A binder for this response regulator from a Planctomycetales bacterium faces a chemically mixed site. Nonpolar side chains on helices and strands lie among acids, bases and exposed backbone, so covering the greasy patches risks stripping water from polar groups that then need new partners. All structures here, and all gains, losses and neutral effects, are computed estimates rather than measurements.

Target sequence: MANSKRILLVEDDHDVAQGTSMRLRRAGYHVIHAADGEQGVSEALKHGPDAILLDVRMPRMNGLDVLEELRKSHETMKIPVVMLSASLLDQQAALEAGARYFLKKPYDRDTLLAAVECATKNPNLHLNRGCHEKHLNR

Starting binder: SEEELRKEIQPFVIKGQRLAYGIQDRLGVDKDSELGKKIKEFLVLIIKARQDYNARKKAQALYEELKKQ

The predicted pose of the binder on its target:
């Protein structure tokens, strides 16, 4: 089946966002980009993405603030969040705040795609039936 | 449930990622080396361990191996 999952990428660096979006689109994802935390919250509400890639270190409203905001609304509180950070110091706070995954920059392509795949698939259907090539693409 | 499994595995995920990233930082591991490939496999398994029991068992075994670094 074609991958129709929608990913919201919240990233303020345009070059990083472009590179990450290209990588995800090549893997078959539809990518929505938000350039800051406020736009990230509004785009999550508007589009209801299947997962959110969220940079921790952003001006004004950092990724942990965005995560907390997303957890306040019924429309967004269940969307899986993959936190991205250049600092391992953010790991525990991110996971305790409810992030599904944490990736330290720079992360390799296989780790990024595994996190997005795990965040977007239906775990109960896939885990209980084992790994099928068409679902995991590996 | 998925939330119960997530809470159960989270301390291991934290320790595992710290170990793996710590080895990379401390030793400057070449991604194409045997150790580099092992760390990459482990980081992928850690991600899968929250939702896949077999990946969890493999990650736990590899964690013990990586601790020797």
């Amino acid at each position: 089946m074609a991958n129709s999952k929608r990913i919201l990428l919240v990233e303020d660096d345009h070059d990083v966002a472009q590179g990450t979006s290209m990588r995800l689109r090549r893997a078959g994802y539809h990518v929505i980009h938000a350039a800051d935390g406020e736009q990230g919250v509004s785009e999550a509400l508007k589009h209801g993405p299947d997962a959110i890639l969220l940079d921790v270190r952003m001006p004004r409203m950092n990724g942990l603030d965005v995560l907390e905001e997303l957890r306040k609304s019924h429309e967004t509180m269940k969307i899986p969040v993959v936190m991205l950070s250049a600092s391992l110091l953010d790991q525990q706070a991110a996971l305790e705040a409810g992030a599904r995954y944490f990736l330290k920059k720079p992360y390799d392509r296989d780790t990024l795609l595994a996190a997005v795949e795990c965040a977007t698939k239906n775990p109960n259907l896939h885990l209980n039936r084992g790994c099928h090539e068409k679902h995991l693409n590996r | 449930s998925e939330e119960e499994l997530r809470k159960e595995i989270q301390p291991f995920v934290i320790k595992g990622q710290r170990l793996a990233y710590g080895i990379q930082d401390r030793l400057g591991v070449d991604k194409d080396s045997e150790l580099g490939k092992k760390i990459k496999e482990f980081l992928v398994l850690i991600i899968k361990a929250r939702q896949d029991y077999n990946a969890r068992k493999k990650a736990q075994a590899l964690y013990e191996e990586l601790k020797k670094q």

Each candidate carries swaps in the binder and is compared with the template, the best design so far.

## Candidate 1

With glutamine 10 to methionine and arginine 50 to phenylalanine, the predicted grip on the target is tighter than before. Met10 keeps a contact with target Leu95, now through a nonpolar chain. Phe50 rests against target Tyr101 and no longer touches Arg100. The pose shifts, and binder Arg6 gains hydrogen bonds to the backbone of target Ala99 and Arg100. Removing a positive charge may ease its approach, though neither swap is isolated. This becomes the template.

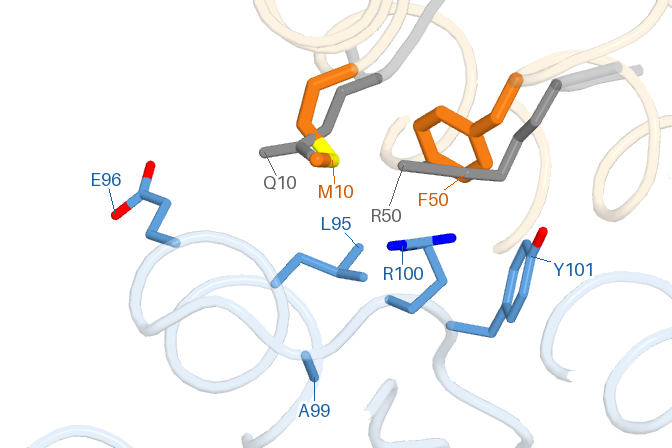
Arginine 50 to phenylalanine and glutamine 10 to methionine near Leu95, Arg100 and Tyr101, with old side chains gray, new ones orange and target residues blue. The close-ups each come from a single predicted structure, whose polar contacts are dashed; a bond that most other predictions lack is treated as absent in the text.

## Candidate 2

Leucine 43 to lysine and glutamine 51 to isoleucine leave the modelled binder about as sticky as before. Position 43 still only grazes the target, while loop position 51 trades target Pro123 for Cys118 and Leu125. Binder Tyr21 loses its hydrogen bond to the target's Lys104 backbone, with no evident net cost. The template stays.

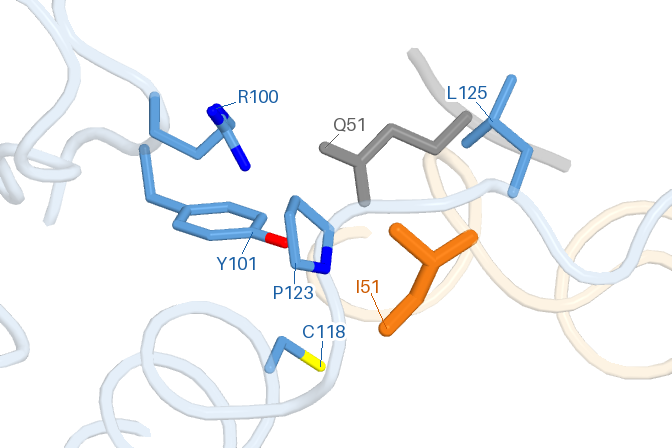
Glutamine 51 to isoleucine, with target Cys118, Pro123 and Leu125.

## Candidate 3

Following serine 1 to threonine, glutamine 17 to histidine and glutamine 51 to alanine, predicted affinity decreases sharply. Position 1 has no lasting contact either way. In a shifted pose, His17 still bonds to target Gln91 but loses glutamine's hydrogen bond to the Phe102 backbone, perhaps because a ring is less adaptable. Ala51 lets go of target Pro123. Either loss could contribute.

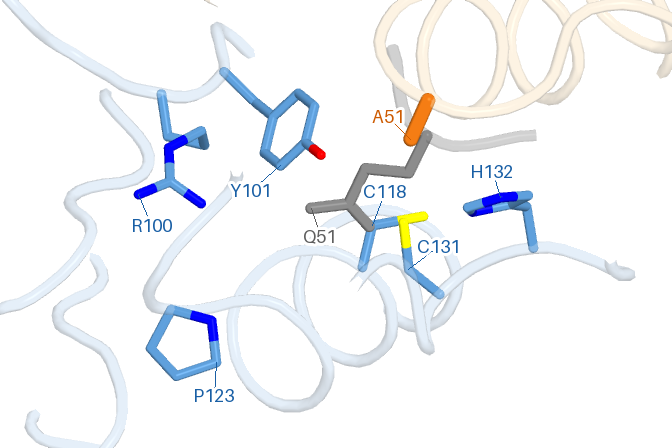
Glutamine 51 to alanine, with target Tyr101, Cys118 and Pro123.

## Candidate 4

On valine 13 to asparagine, isoleucine 47 to lysine and tyrosine 53 to phenylalanine, computed binding goes far down, and no reliable pose emerges. In the template, Val13 is marginal and Tyr53 makes no lasting contact, but Ile47 nestles among target Tyr101, Leu103, Ala114 and Ala115. Placing a charge in that nonpolar patch is the likeliest cause.

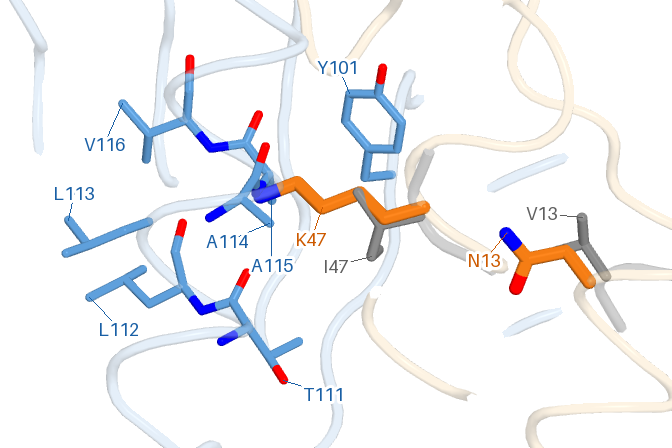
Isoleucine 47 to lysine and valine 13 to asparagine, laid onto the template's pose, with target Tyr101, Ala114 and Ala115.

## Candidate 5

The variant with arginine 6 to lysine, glutamine 17 to glycine and aspartate 52 to glutamate has a far looser predicted grip. Its placement is uncertain, so only the old contacts offer clues. Asp52 is peripheral, whereas Arg6 and Gln17 both hydrogen-bond to target backbone. Lysine offers fewer donors than arginine, and glycine removes the side chain and may weaken the first helix.

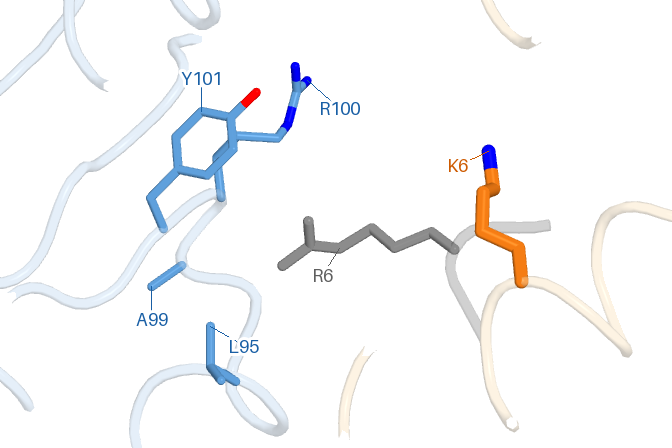
Arginine 6 to lysine, laid onto the template's pose, with target Ala99 and Arg100.

## Candidate 6

Valine 13 to serine, tyrosine 21 to leucine and leucine 43 to glutamine render the binder much less sticky in the model. Positions 13 and 43 remain marginal. Leu21 still meets target Leu88 and Lys104 but cannot hydrogen-bond to the latter's backbone. Candidate 2 tolerates losing that bond, so the missing ring or the shifted pose, which pulls binder Arg6 from target Arg100, may matter more.

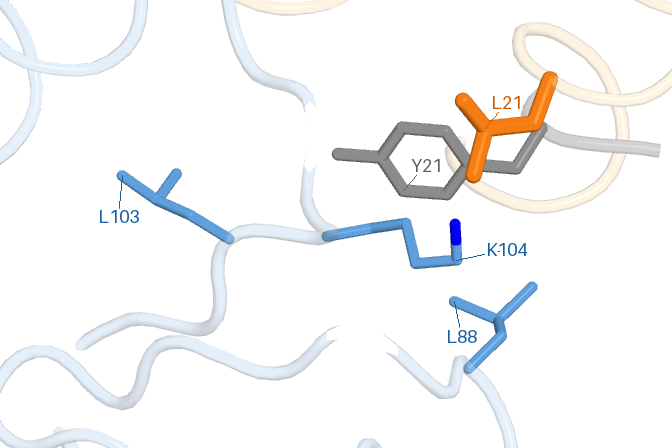
Tyrosine 21 to leucine, with target Leu88 and Lys104.

## Candidate 7

Predicted affinity decreases after lysine 40 to threonine, valine 44 to lysine and tyrosine 53 to phenylalanine. Thr40 gives up the salt bridge to target Asp110 and only brushes Asp108 and Thr111. Lys44 lies against Asp110, as valine does, without forming a replacement bridge, so its charge may go poorly compensated. Position 53 remains out of contact.

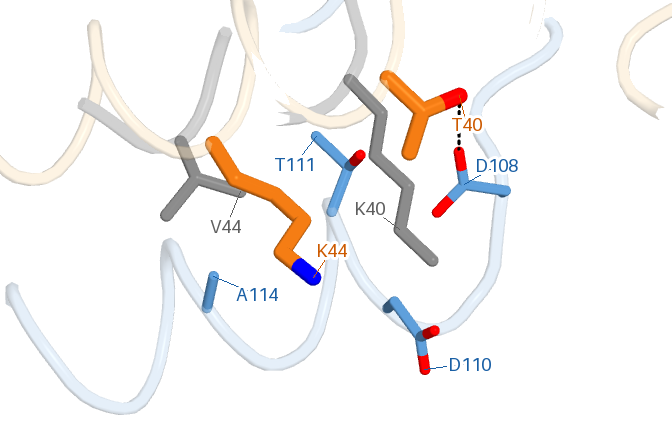
Valine 44 to lysine and lysine 40 to threonine, with target Asp108, Asp110 and Thr111.

## Candidate 8

With valine 13 to proline, aspartate 25 to glutamate and lysine 40 to leucine, modelled binding falls steeply and the complex has no dependable arrangement. Val13 and Asp25 hardly reach the target, but proline lacks a backbone NH and may disrupt the first helix. Leucine also cannot pair with target Asp110 as Lys40 does.

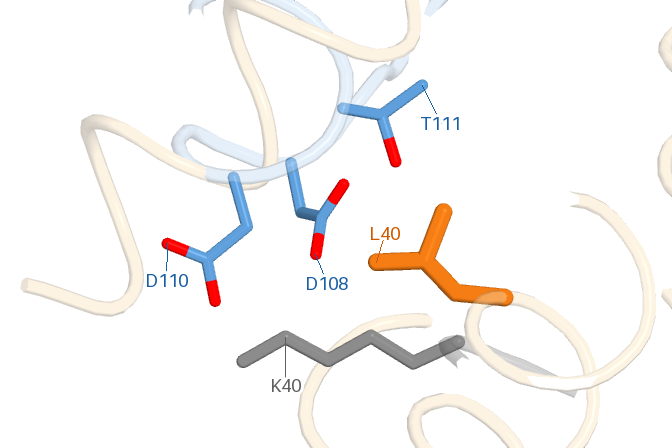
Lysine 40 to leucine, laid onto the template's pose, with target Asp108 and Asp110.

## Candidate 9

Arginine 6 to leucine, isoleucine 14 to asparagine and lysine 31 to phenylalanine give a much looser predicted grip, without a trustworthy pose. Leucine cannot reproduce Arg6's hydrogen bonds, and asparagine offers less nonpolar surface than Ile14 lays against target Gln91 and Gln92. These seem likelier causes than the swap at Lys31, which has no lasting target contact.

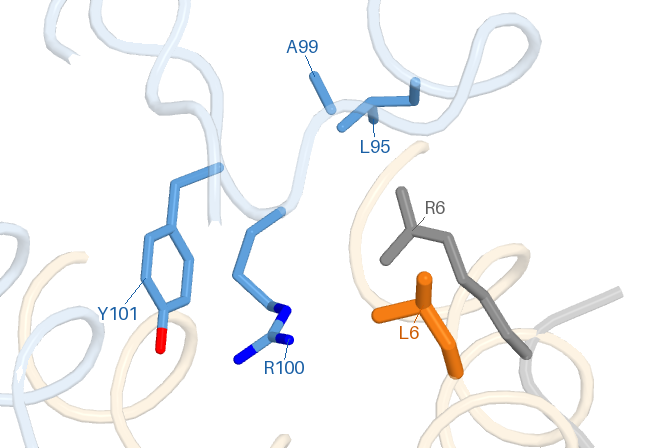
Arginine 6 to leucine, with target Leu95, Ala99 and Arg100.

## Candidate 10

Arginine 6 to lysine, glutamine 51 to glutamate and tyrosine 53 to phenylalanine make the modelled binder far less sticky. Lys6 loses the bonds to target Ala99 and Arg100 and merely skims Leu95, suggesting that positive charge alone cannot replace arginine. Glu51 trades target Pro123 for glancing contacts around Tyr101 and Cys118, and Phe53 stays clear.

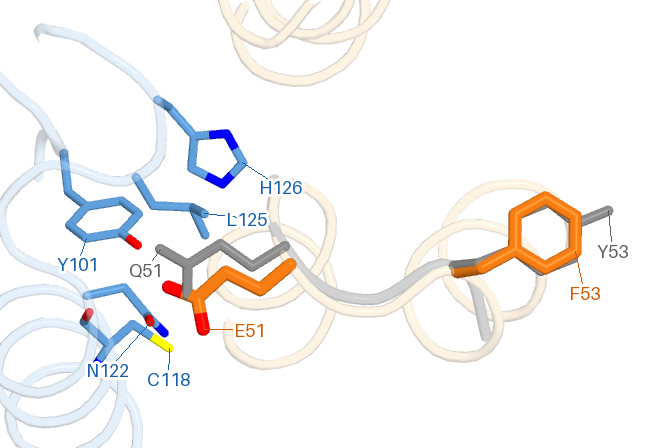
Glutamine 51 to glutamate and tyrosine 53 to phenylalanine, with the old binder laid onto the new pose near target Tyr101 and Cys118.

## Candidate 11

Following lysine 40 to serine, glutamine 51 to aspartate and tyrosine 53 to proline, predicted affinity increases. The pose shifts. Ser40 exchanges the salt bridge with target Asp110 for a hydrogen bond to Asp108, so the bridge appears dispensable. Asp51 leaves target Pro123 and hydrogen-bonds to Tyr101, perhaps placing its carboxylate better than the longer glutamate. Pro53 has no lasting contact. All three swaps enter the template.

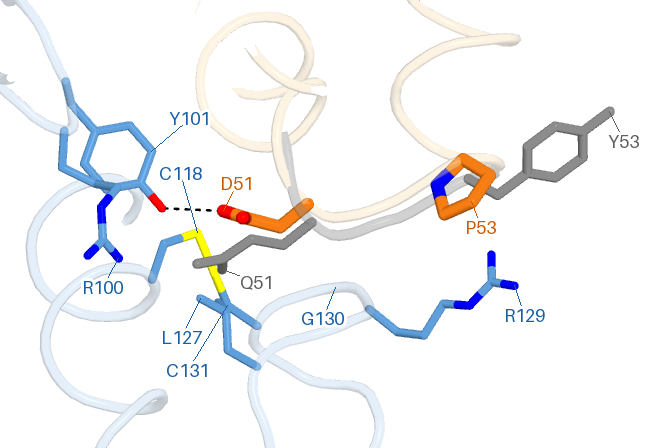
Glutamine 51 to aspartate and tyrosine 53 to proline, with target Tyr101 and Cys118.

## Candidate 12

On valine 44 to tyrosine and phenylalanine 50 to arginine, computed binding goes down. Tyr44 keeps target Asp110 and adds Ala114. Arg50, however, abandons Tyr101 and sits close to the like-charged target Arg100. The pose moves and binder Arg6 loses its bonds to the target backbone, consistent with positive charges crowding one spot.

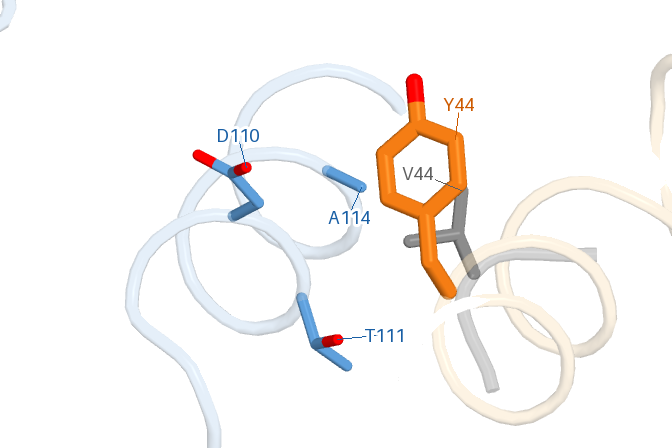
Valine 44 to tyrosine, with target Asp110, Thr111 and Ala114.

## Candidate 13

With tyrosine 21 to glutamine and valine 44 to leucine, the predicted grip is looser. Gln21 touches target Leu88 and hydrogen-bonds to Lys104, while Leu44 moves from target Asp110 to Thr111. Binder Gln17 loses its bonds to target Gln91 and Phe102, and binder Arg18 its bond to Gln91. The new bond apparently does not repay these losses.

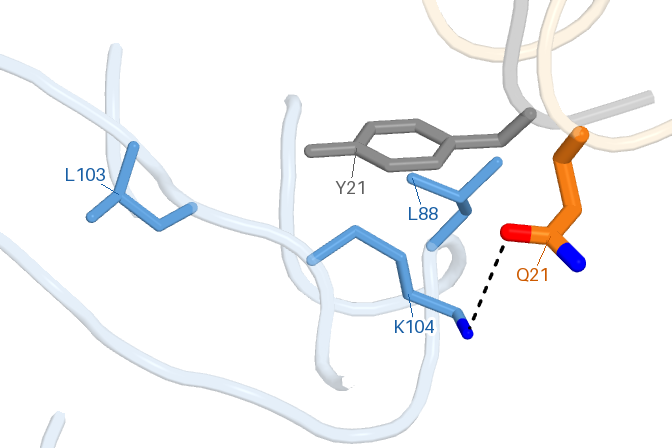
Tyrosine 21 to glutamine, with target Leu88 and Lys104.

## Candidate 14

Tyrosine 21 to histidine and aspartate 51 to arginine leave the binder far less sticky in the model. His21 keeps target Leu88 and Lys104 as neighbours, with a smaller ring. Arg51 forfeits the hydrogen bond to target Tyr101 and reaches for Cys118 and the Lys121 backbone. Binder Ile47 parts from target Leu103, suggesting a poorer fit at the nonpolar patch.

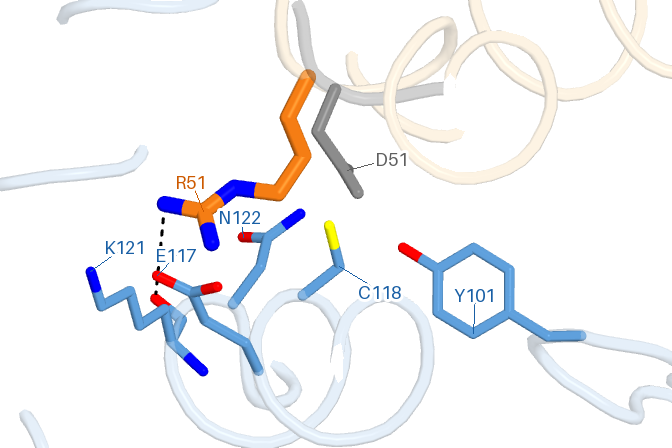
Aspartate 51 to arginine, with the old binder laid onto the new pose near target Tyr101, Cys118 and Lys121.

## Candidate 15

Predicted affinity increases with glutamine 17 to arginine and proline 53 to alanine. Arg17 keeps the hydrogen bonds to target Gln91 and the Phe102 backbone, and also lays its long side chain against Leu88, Gln91 and Phe102. Binder Arg18 loses its bond to Gln91, but Val44 and Ile47 gain target Thr111, and Phe50 gains Leu95. Ala53 stays out of contact, though it may suit the binder's third helix. This becomes the template.

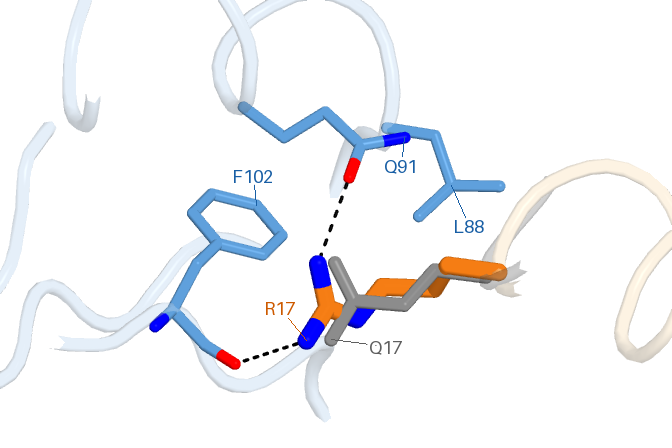
Glutamine 17 to arginine, with target Leu88, Gln91 and Phe102.

## Candidate 16

After arginine 17 to glutamate and phenylalanine 50 to arginine, computed binding drops steeply. Glu17 retains only the bond to target Gln91, as expected if the Phe102 backbone needs a donor. Arg50 leaves target Leu95 and Tyr101 and again approaches Arg100, from which binder Arg6 withdraws.

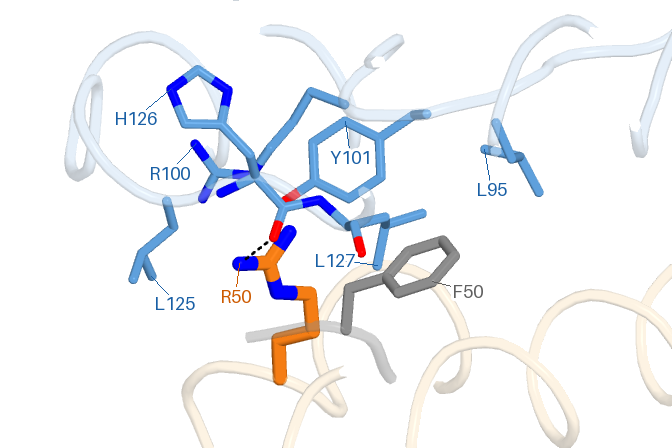
Phenylalanine 50 to arginine, with target Leu95, Arg100 and Tyr101.

## What the target asks of a binder

The best design is candidate 15, predicted to bind far better than the start through a confidently modelled interface. It carries Met10, Arg17, Ser40, Phe50, Asp51 and Ala53.

Final binder: SEEELRKEIMPFVIKGRRLAYGIQDRLGVDKDSELGKKISEFLVLIIKAFDDANARKKAQALYEELKKQ

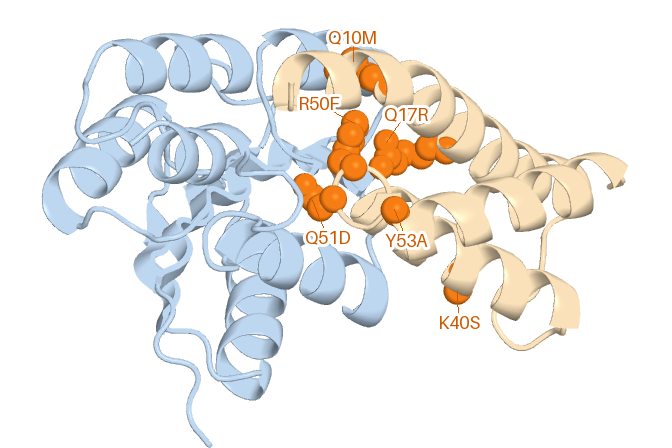
The final complex, with the target pale blue, the binder pale orange and side chains that differ from the start as orange spheres.

Because swaps come in groups, individual roles remain inferences. On the binder's first helix, the predictions favor long hydrogen-bond donors aimed at target backbone: Arg6 toward Ala99 and Arg100, and Arg17 toward Phe102. They favor nonpolar Met10 and Ile14 around target Leu95, and aromatic Tyr21 against Leu88 and Lys104.

On the second helix and following loop, they favor compact Val44, nonpolar Ile47 over target Leu103, Ala114 and Ala115, and aromatic Phe50 with a short acceptor, Asp51, at target Tyr101. Position 40 can do without a salt bridge.

The predictions discourage charge at 47, arginine at 50 or 51, proline within the first helix, and any swap at 6 or 17 that surrenders a hydrogen bond to the target's backbone.